# Side-chain swaps in a minibinder against a DUF3992 protein

The target is a DUF3992 domain-containing protein from Bacillaceae.

Target sequence: MVRCWCEENGDMFYSDDFCGNFTIDCGEEPESVWESELVVTGTVSVYYAKGCSDGLLVTILLDGNLQQSFIVPLAIESAYGNTRSFTVREFNEIQITCIGEGEQSCAGTYCINAHYFRNQES

Starting binder sequence: SRMANYVKVAIDPYDKLKNLEAVLQIMEEIKTIMSEEDRRNMEELMREMREHPGEARALLQEYYEEFRQ

Predicted starting complex, target first:
Amino acid sequence: MVRCWCEENGDMFYSDDFCGNFTIDCGEEPESVWESELVVTGTVSVYYAKGCSDGLLVTILLDGNLQQSFIVPLAIESAYGNTRSFTVREFNEIQITCIGEGEQSCAGTYCINAHYFRNQES
Amino acid sequence: SRMANYVKVAIDPYDKLKNLEAVLQIMEEIKTIMSEEDRRNMEELMREMREHPGEARALLQEYYEEFRQ
Repeated sequence: MVRCWCEENGDMFYSDDFCGNFTIDCGEEPESVWESELVVTGTVSVYYAKGCSDGLLVTILLDGNLQQSFIVPLAIESAYGNTRSFTVREFNEIQITCIGEGEQSCAGTYCINAHYFRNQES
Repeated sequence: SRMANYVKVAIDPYDKLKNLEAVLQIMEEIKTIMSEEDRRNMEELMREMREHPGEARALLQEYYEEFRQ
């Protein structure tokens, strides 16, 4: 559901939720799991369900520039995975790296509660 | 080795970002999942990168090659 409220100047402010599952091969190359043409403010949550890696590196970018990074550790002693969340002021891309060796993969879910500003003429 | 993988994870963002402070921040995050021995090695690399910022990329490559063997 798109929620919109307008400022006095006629611009539209939106809030959206974006979620996706990921499966990323163990290795060194980051995978871009979410990209947008719009710059958003929001909270990024990453859930690490299972995998070969001791942790996931989450890298949140604005046009290739680092805005935030964090690790989601592997939950070794739980039937459930680990989740980490960060609120980031400006970004348009999320990359995830499965840190480790081997031919297996890391699996999990990301969610974004995003807020952004859009001119209706665009 | 695990340590080579950790160093490799820092090289990719260095090549993209060209920003030493951003890469050091990423390296600090990765340290949280390392063993004590790997963490000490990573801390030494980070110290050398801070002391010799103009050589940081070369230091990353040297450590990667050293631990890859």

All structures are predicted, and each outcome comes from comparing modelled interfaces, with nothing measured.

## 1. Candidate D12I+A22F

D12I+A22F changes two binder helices. Asp12 in helix 1 grazes target Glu29 and Pro30, while Ala22 in helix 2 rests on target Leu66.

Given these swaps, the binder is predicted to bind far worse. No reliable pose emerges. Phenylalanine may be too bulky beside Leu66, but its effect cannot be separated from that of D12I.

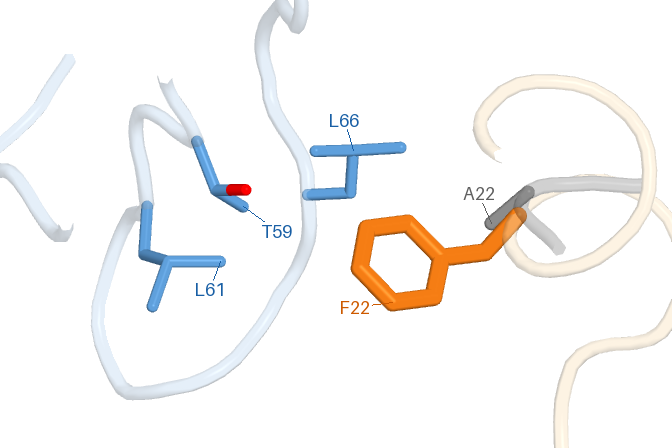
A22F laid onto the parent's pose, with the old side chain gray, the new one orange, and target Thr59, Leu61 and Leu66 blue. Each close-up shows one of several predicted models, with close polar atoms joined by dashes; the text counts only contacts that most of the models share.

## 2. Candidate I33F

I33F puts an aromatic ring in helix 2, where binder Ile33 lies against target Asp54.

If this swap goes ahead, the parent sequence is expected to remain the better binder. The candidate cannot be placed on the target with confidence. Both side chains are hydrophobic, so size or shape is the likely difficulty.

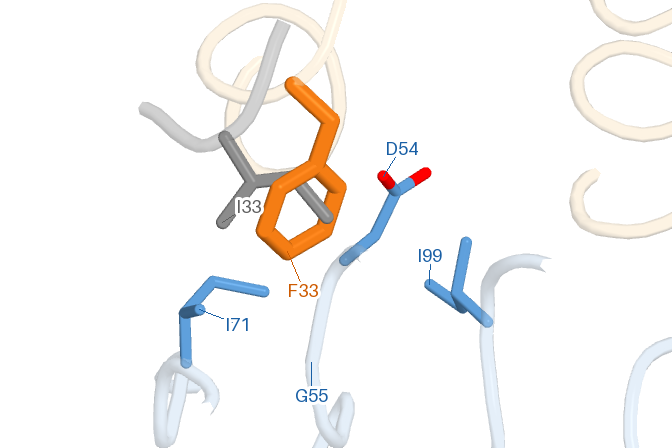
I33F with target Asp54, Gly55, Ile71 and Ile99.

## 3. Candidate I33N

I33N replaces the same binder isoleucine, next to target Asp54, with a small polar amide.

Predicted binding goes down sharply, and the modelled pose is uncertain. Although Asp54 is charged, target Ile71 and Ile99 are nearby, so this spot may need a nonpolar side chain.

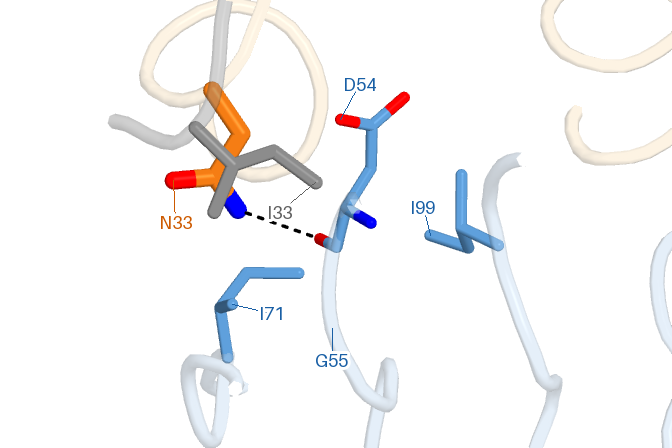
I33N with target Asp54, Gly55, Ile71 and Ile99.

## 4. Candidate V9T+E29Q

V9T+E29Q adds a hydroxyl to helix 1 and removes a charge from helix 2. Binder Val9 touches target Ile99, and binder Glu29 lies along target strand residues Ser69 and Phe70.

There is reason to expect much stronger binding, and this candidate becomes the parent sequence. Thr9 and Gln29 keep the same partners. Elsewhere, binder Tyr6 gains a hydrogen bond to target Asp54 and binder Ile26 reaches target Thr59, while binder Ile30 eases off Ile99. A neutral amide may be cheaper to bury beside Phe70 than a carboxylate, though this comparison isolates neither swap.

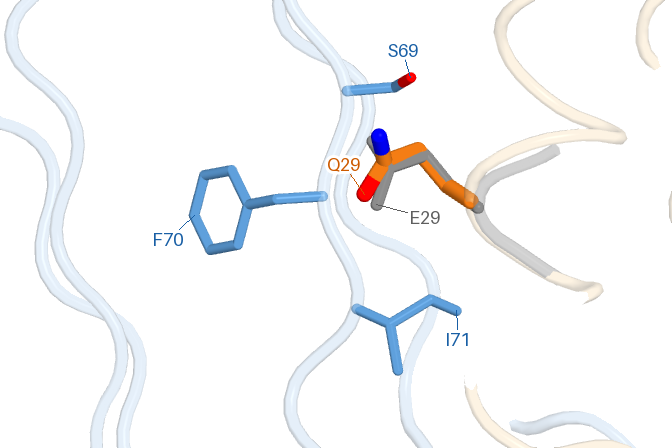
E29Q with target Ser69, Phe70 and Ile71.

## 5. Candidate Q29E

Q29E restores the acid where binder Gln29 meets target Ser69 and Phe70, leaving Thr9 in place.

According to the prediction, this candidate binds worse than the parent sequence. Glutamate touches the same residues and has nearly the same shape, which points to the cost of shielding its charge from water. Gln29 thus appears to supply at least part of the previous gain.

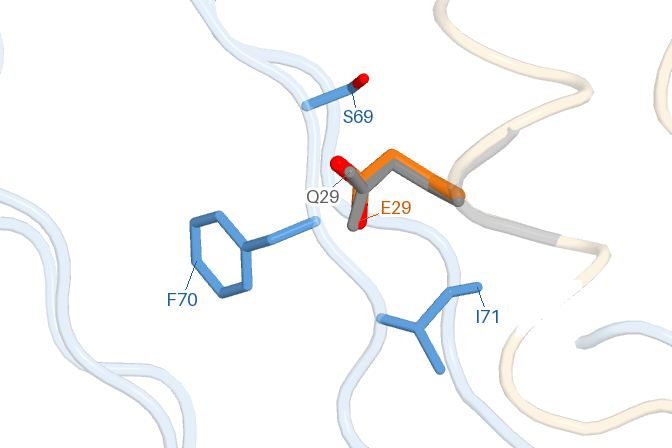
Q29E with target Ser69, Phe70 and Ile71.

## 6. Candidate R2H

R2H alters the start of helix 1, where binder Arg2 forms a salt bridge with target Asp54.

The candidate is expected to bind far less tightly than the parent sequence. His2 hydrogen-bonds to Asp54, but a shorter, mostly neutral side chain is probably a poor substitute for the charge pair. Binder Asp12 also comes close to the like-charged target Glu29, and binder Asn5 and Ile26 lose their respective contacts with target Gly100 and Thr59.

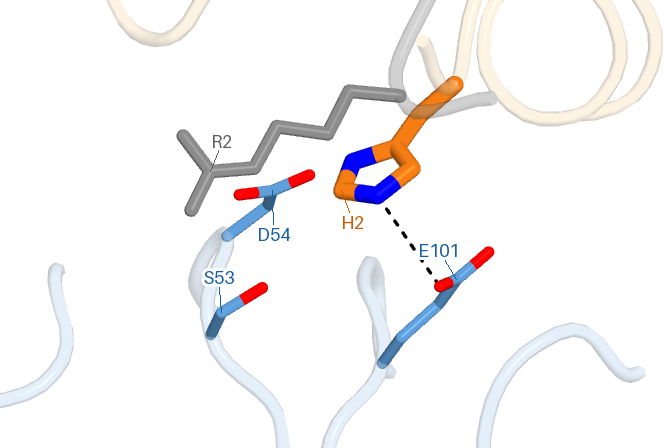
R2H with target Ser53, Asp54 and Glu101.

## 7. Candidate Q29E+I30M

Q29E+I30M changes neighbors in helix 2. Binder Gln29 sits against target Ser69 and Phe70, while Ile30 only brushes target Ile71 and Ile99.

With these swaps, the binder is predicted to bind worse. Met30 settles against Ile99, but binder Glu29 keeps only Phe70, and binder Ile26 loses target Thr59. Q29E is already unfavorable alone, so methionine evidently fails to make up for it, and its own effect remains unknown.

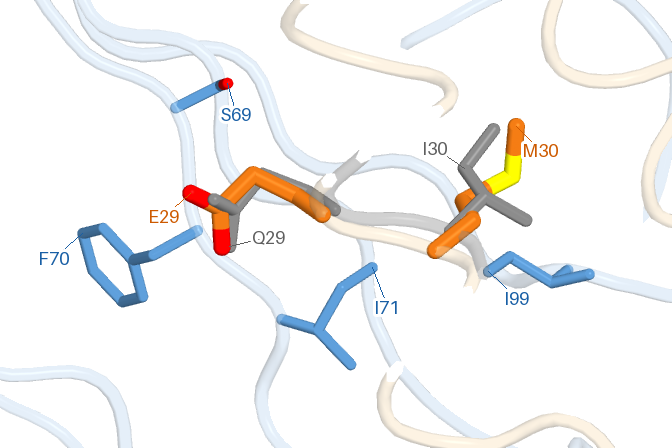
Q29E+I30M with target Ser69, Phe70, Ile71 and Ile99.

## 8. Candidate Q25H+I26H

Q25H+I26H places adjacent histidines in helix 2. Binder Gln25 skims target Leu66 and Ser69, and Ile26 nestles among target Leu57, Thr59 and Leu66.

If the pair goes ahead, the parent sequence is expected to be the better binder by far. No dependable pose is found. A polar ring at position 26 plausibly suits the leucine-rich strand surface poorly, although His25 may share the blame.

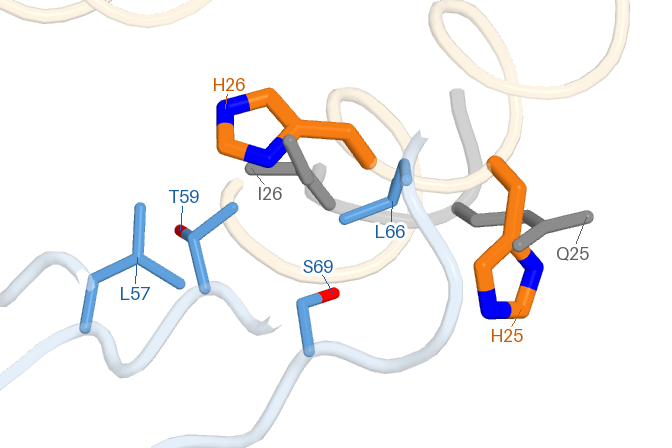
Q25H+I26H with target Leu57, Thr59, Leu66 and Ser69.

## 9. Candidate K8E

K8E reverses a charge in helix 1, where binder Lys8 hydrogen-bonds to the backbone of target Gly27.

Computed binding drops steeply. Glu8 finds no lasting partner, and binder Ile26 loses target Thr59. Glutamate cannot donate the hydrogen bond that lysine does, and it is probably repelled by Glu28 and Glu29 in the same target loop.

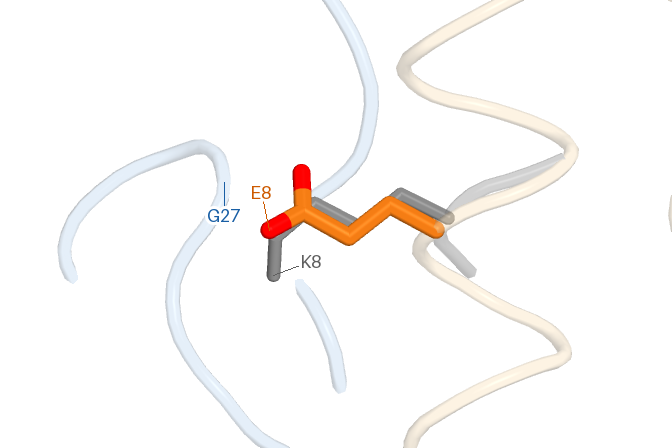
K8E with target Gly27.

## 10. Candidate P13N

P13N replaces binder Pro13, a helix 1 residue with no persistent contact to the target.

There is reason to expect that this swap makes binding much stronger, and it joins V9T+E29Q in the parent sequence. Asn13 only grazes target Pro30, Leu57, Thr59 and Thr97, which hardly explains so large a gain. However, binder Asp12 now rests on target Glu29, and binder Ile30 returns to target Ile99. Proline lacks a backbone amide hydrogen and tends to distort helices, so removing it may let the binder sit better.

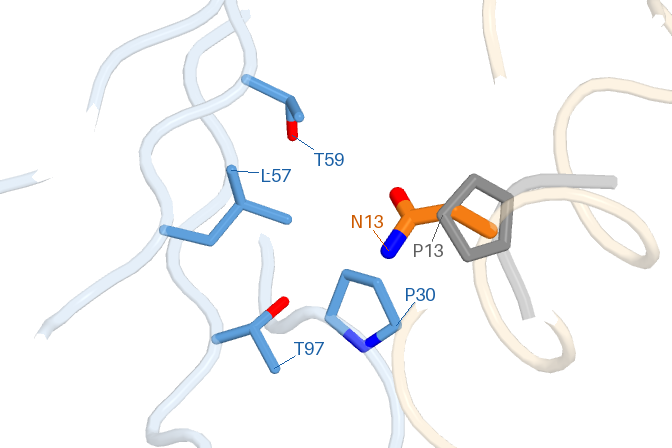
P13N with target Pro30, Leu57, Thr59 and Thr97.

## 11. Candidate Q25M

Q25M offers a nonpolar side chain where binder Gln25, in helix 2, now leans on target Leu66.

According to the prediction, the candidate binds about as well as the parent sequence, which stays unchanged. Met25 makes only glancing contact with target Leu66 and Ser69, probably burying too little surface for its hydrophobicity to matter.

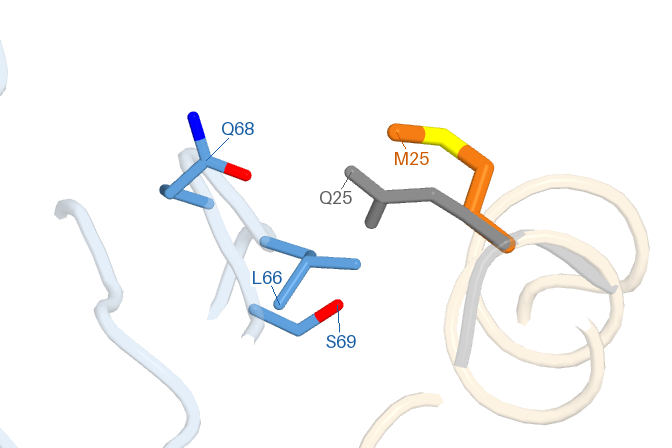
Q25M with target Leu66, Gln68 and Ser69.

## 12. Candidate I33K

I33K introduces a positive charge where binder Ile33 now contacts both Asp54 and Ile71 of the target.

The candidate is expected to bind much less tightly than the parent sequence. It has no trustworthy pose, and so no evidence of a salt bridge to Asp54. Losing the compact nonpolar fit beside Ile71 likely outweighs any attraction to an acid that binder Arg2 already engages.

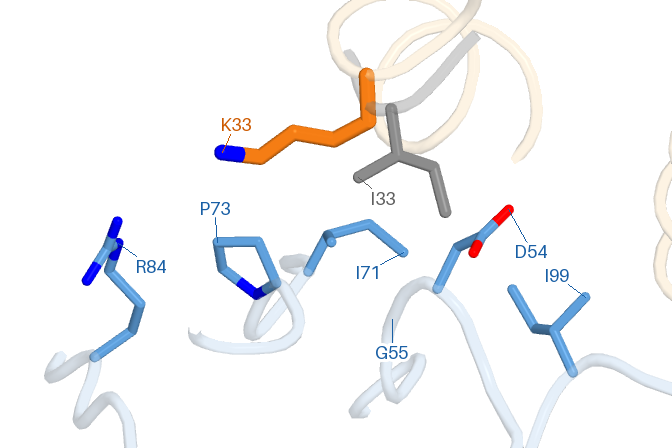
I33K laid onto the parent's pose, with target Asp54, Gly55, Ile71, Pro73, Arg84 and Ile99.

## 13. Candidate I26H+T32Y

I26H+T32Y brings two rings into helix 2. Binder Ile26 presses on target Leu57, Thr59 and Leu66, while Thr32 just reaches target Ile71.

Given this pair, the binder is predicted to bind far worse, and its placement is unresolved. Both candidates containing His26 fare badly, which suggests that this patch needs an aliphatic partner, although neither tests I26H alone.

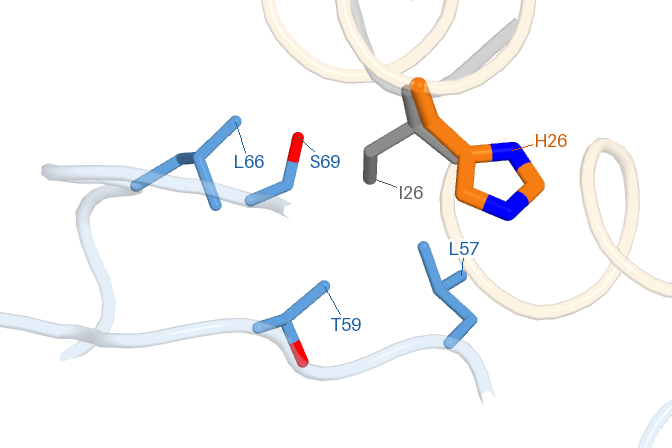
I26H laid onto the parent's pose, with target Leu57, Thr59, Leu66 and Ser69.

## 14. Candidate K16H+Q29S

K16H+Q29S changes binder Lys16 in helix 1, which lies on target Pro30, and binder Gln29, which lies on target Ser69 and Phe70.

If these swaps go ahead, the parent sequence is roughly matched in predicted binding, so neither is kept. His16 hydrogen-bonds to target Gln95, and Ser29 to both the backbone and side chain of Ser69. Binder Asn5 no longer rests on target Glu101. The new polar bonds may offset the lost packing, or the swaps may cancel each other.

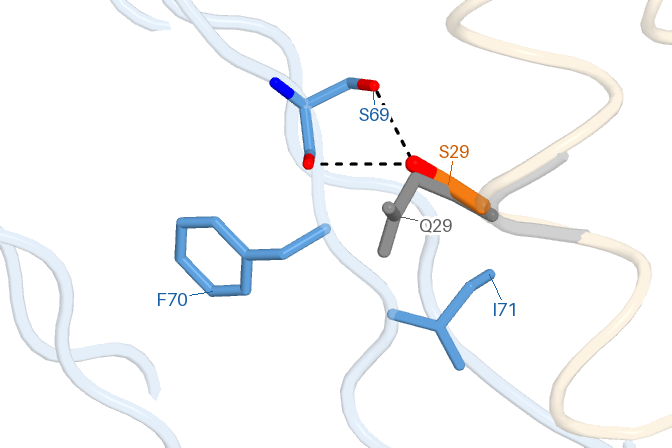
Q29S with target Ser69, Phe70 and Ile71.

## 15. Candidate D12E+I33Y

D12E+I33Y enlarges binder Asp12, which touches target Glu29, and binder Ile33, which touches target Asp54 and Ile71.

Modelled binding falls a long way. Glu12 spans target Glu28 and Glu29, and Tyr33 keeps only Ile71. Other contacts rearrange: Asp54 hydrogen-bonds to binder Asn5 in place of Tyr6, binder Thr9 and Asn13 engage target Thr97, and binder Gln29 leaves target Phe70. Tyrosine may crowd its site, as suspected for phenylalanine, but extending an acid toward an acidic loop could also contribute.

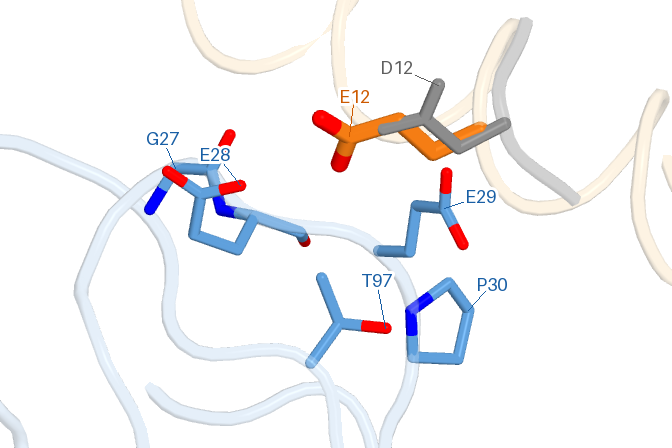
D12E with target Gly27, Glu28, Glu29, Pro30 and Thr97.

## 16. Candidate N5Y+I33V

N5Y+I33V enlarges binder Asn5, which meets target Gly100 and Glu101 from helix 1, and trims Ile33 beside target Asp54 and Ile71.

There is reason to expect weaker binding from this pair. Tyr5 keeps both partners and adds a hydrogen bond to Glu101, whereas Val33 scarcely reaches its neighbors. Binder Thr9 gains target Thr97, and binder Ile30 loses target Ile99. Valine may be too short to fill the site, though Tyr5 cannot be ruled out as the cause.

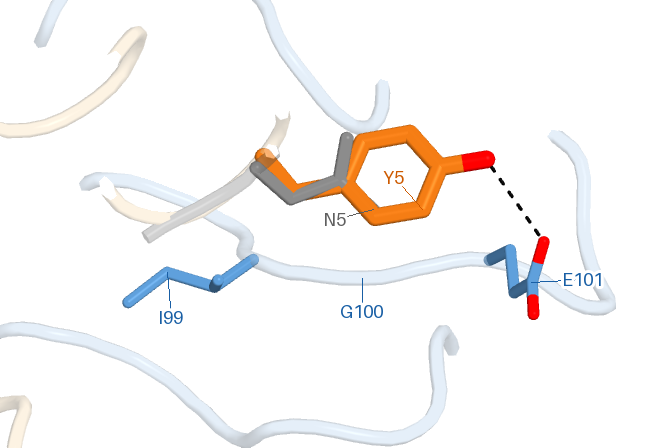
N5Y with target Ile99, Gly100 and Glu101.

## 17. Candidate N13Y

N13Y sets a large ring where binder Asn13 lightly touches target Pro30, Leu57, Thr59 and Thr97.

According to the prediction, this candidate binds worse than the parent sequence. Tyr13 lies against Pro30, Leu57 and Thr59 and hydrogen-bonds to target Thr59 and Gln95. Meanwhile, binder Thr9 loses target Ile99, and binder Asp12 loses target Glu29. The ring may prop helix 1 away from the surface, gaining local contacts at its neighbors' expense.

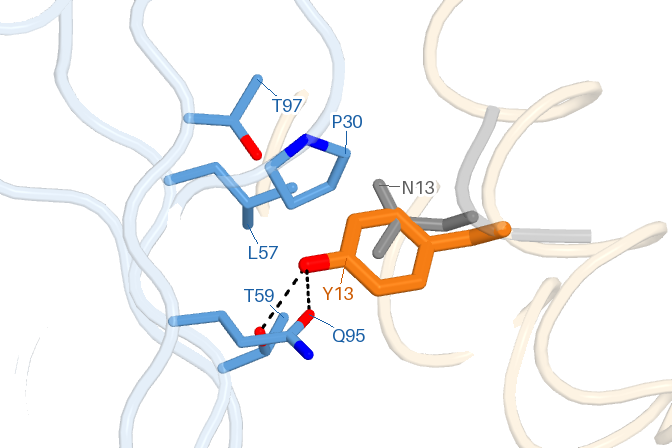
N13Y with target Pro30, Leu57, Thr59, Gln95 and Thr97.

## 18. Candidate I33N

I33N is now applied to the parent sequence carrying Thr9, Asn13 and Gln29, in which Ile33 sits against target Asp54 and Ile71.

The candidate is expected to bind far less tightly. Asn33 retains only a faint contact with Ile71. Binder Arg2 and Thr9 gain packing against target Asp54 and Thr97 respectively, but binder Tyr6 loses its hydrogen bond to Asp54. Packing of binder Asn5 on target Glu101 and of binder Ile30 on target Ile99 also disappears. Isoleucine's nonpolar fit seems to help position both helices.

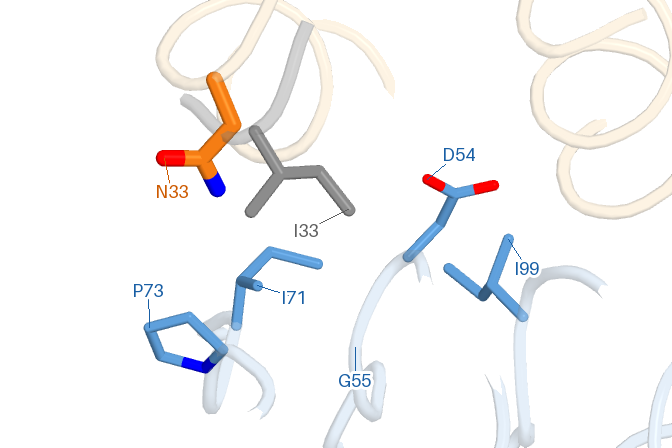
I33N with target Asp54, Gly55, Ile71, Pro73 and Ile99.

## The resulting design

The best design overall is V9T+P13N+E29Q. It is predicted to bind far better than the starting binder, and its interface is modelled with confidence.

Final binder sequence: SRMANYVKTAIDNYDKLKNLEAVLQIMEQIKTIMSEEDRRNMEELMREMREHPGEARALLQEYYEEFRQ

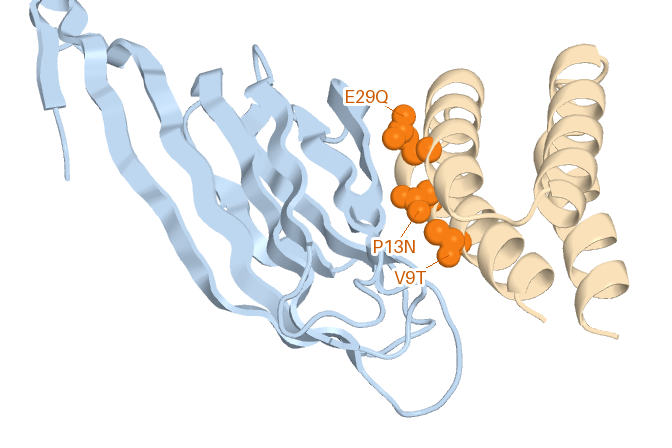
The whole final complex, with the target pale blue, the binder pale orange, and the side chains changed by V9T+P13N+E29Q as orange spheres.

## What this target wants from a binder

On helix 2, the predictions favor medium-sized aliphatic side chains: binder Ile26 on target Leu57, Thr59 and Leu66, Ile30 on target Ile99, and Ile33 on target Asp54 and Ile71. The evidence is firmest at position 33, where phenylalanine, asparagine and lysine each lower predicted binding alone, and candidates with tyrosine or valine also lose. Position 29, facing target Ser69 and Phe70, does better with neutral glutamine than with glutamate, while position 25 accepts glutamine or methionine.

On helix 1, the predictions favor positive side chains toward the acidic loops, with binder Arg2 paired to target Asp54 and Lys8 near target Gly27. Binder Tyr6 bridges target Asp54 and Ile99, supported by Asn5 and Thr9 along the same helix, though none of these is varied alone. At position 13, the modest asparagine is preferred to both proline and tyrosine.

The predictions argue against acids at binder positions 8 and 29 and histidine at position 2. Paired swaps suggest, less certainly, avoiding histidine at 26 and bulk at 22. They also give no support to enlarging a side chain for extra contacts when its neighbors lose theirs.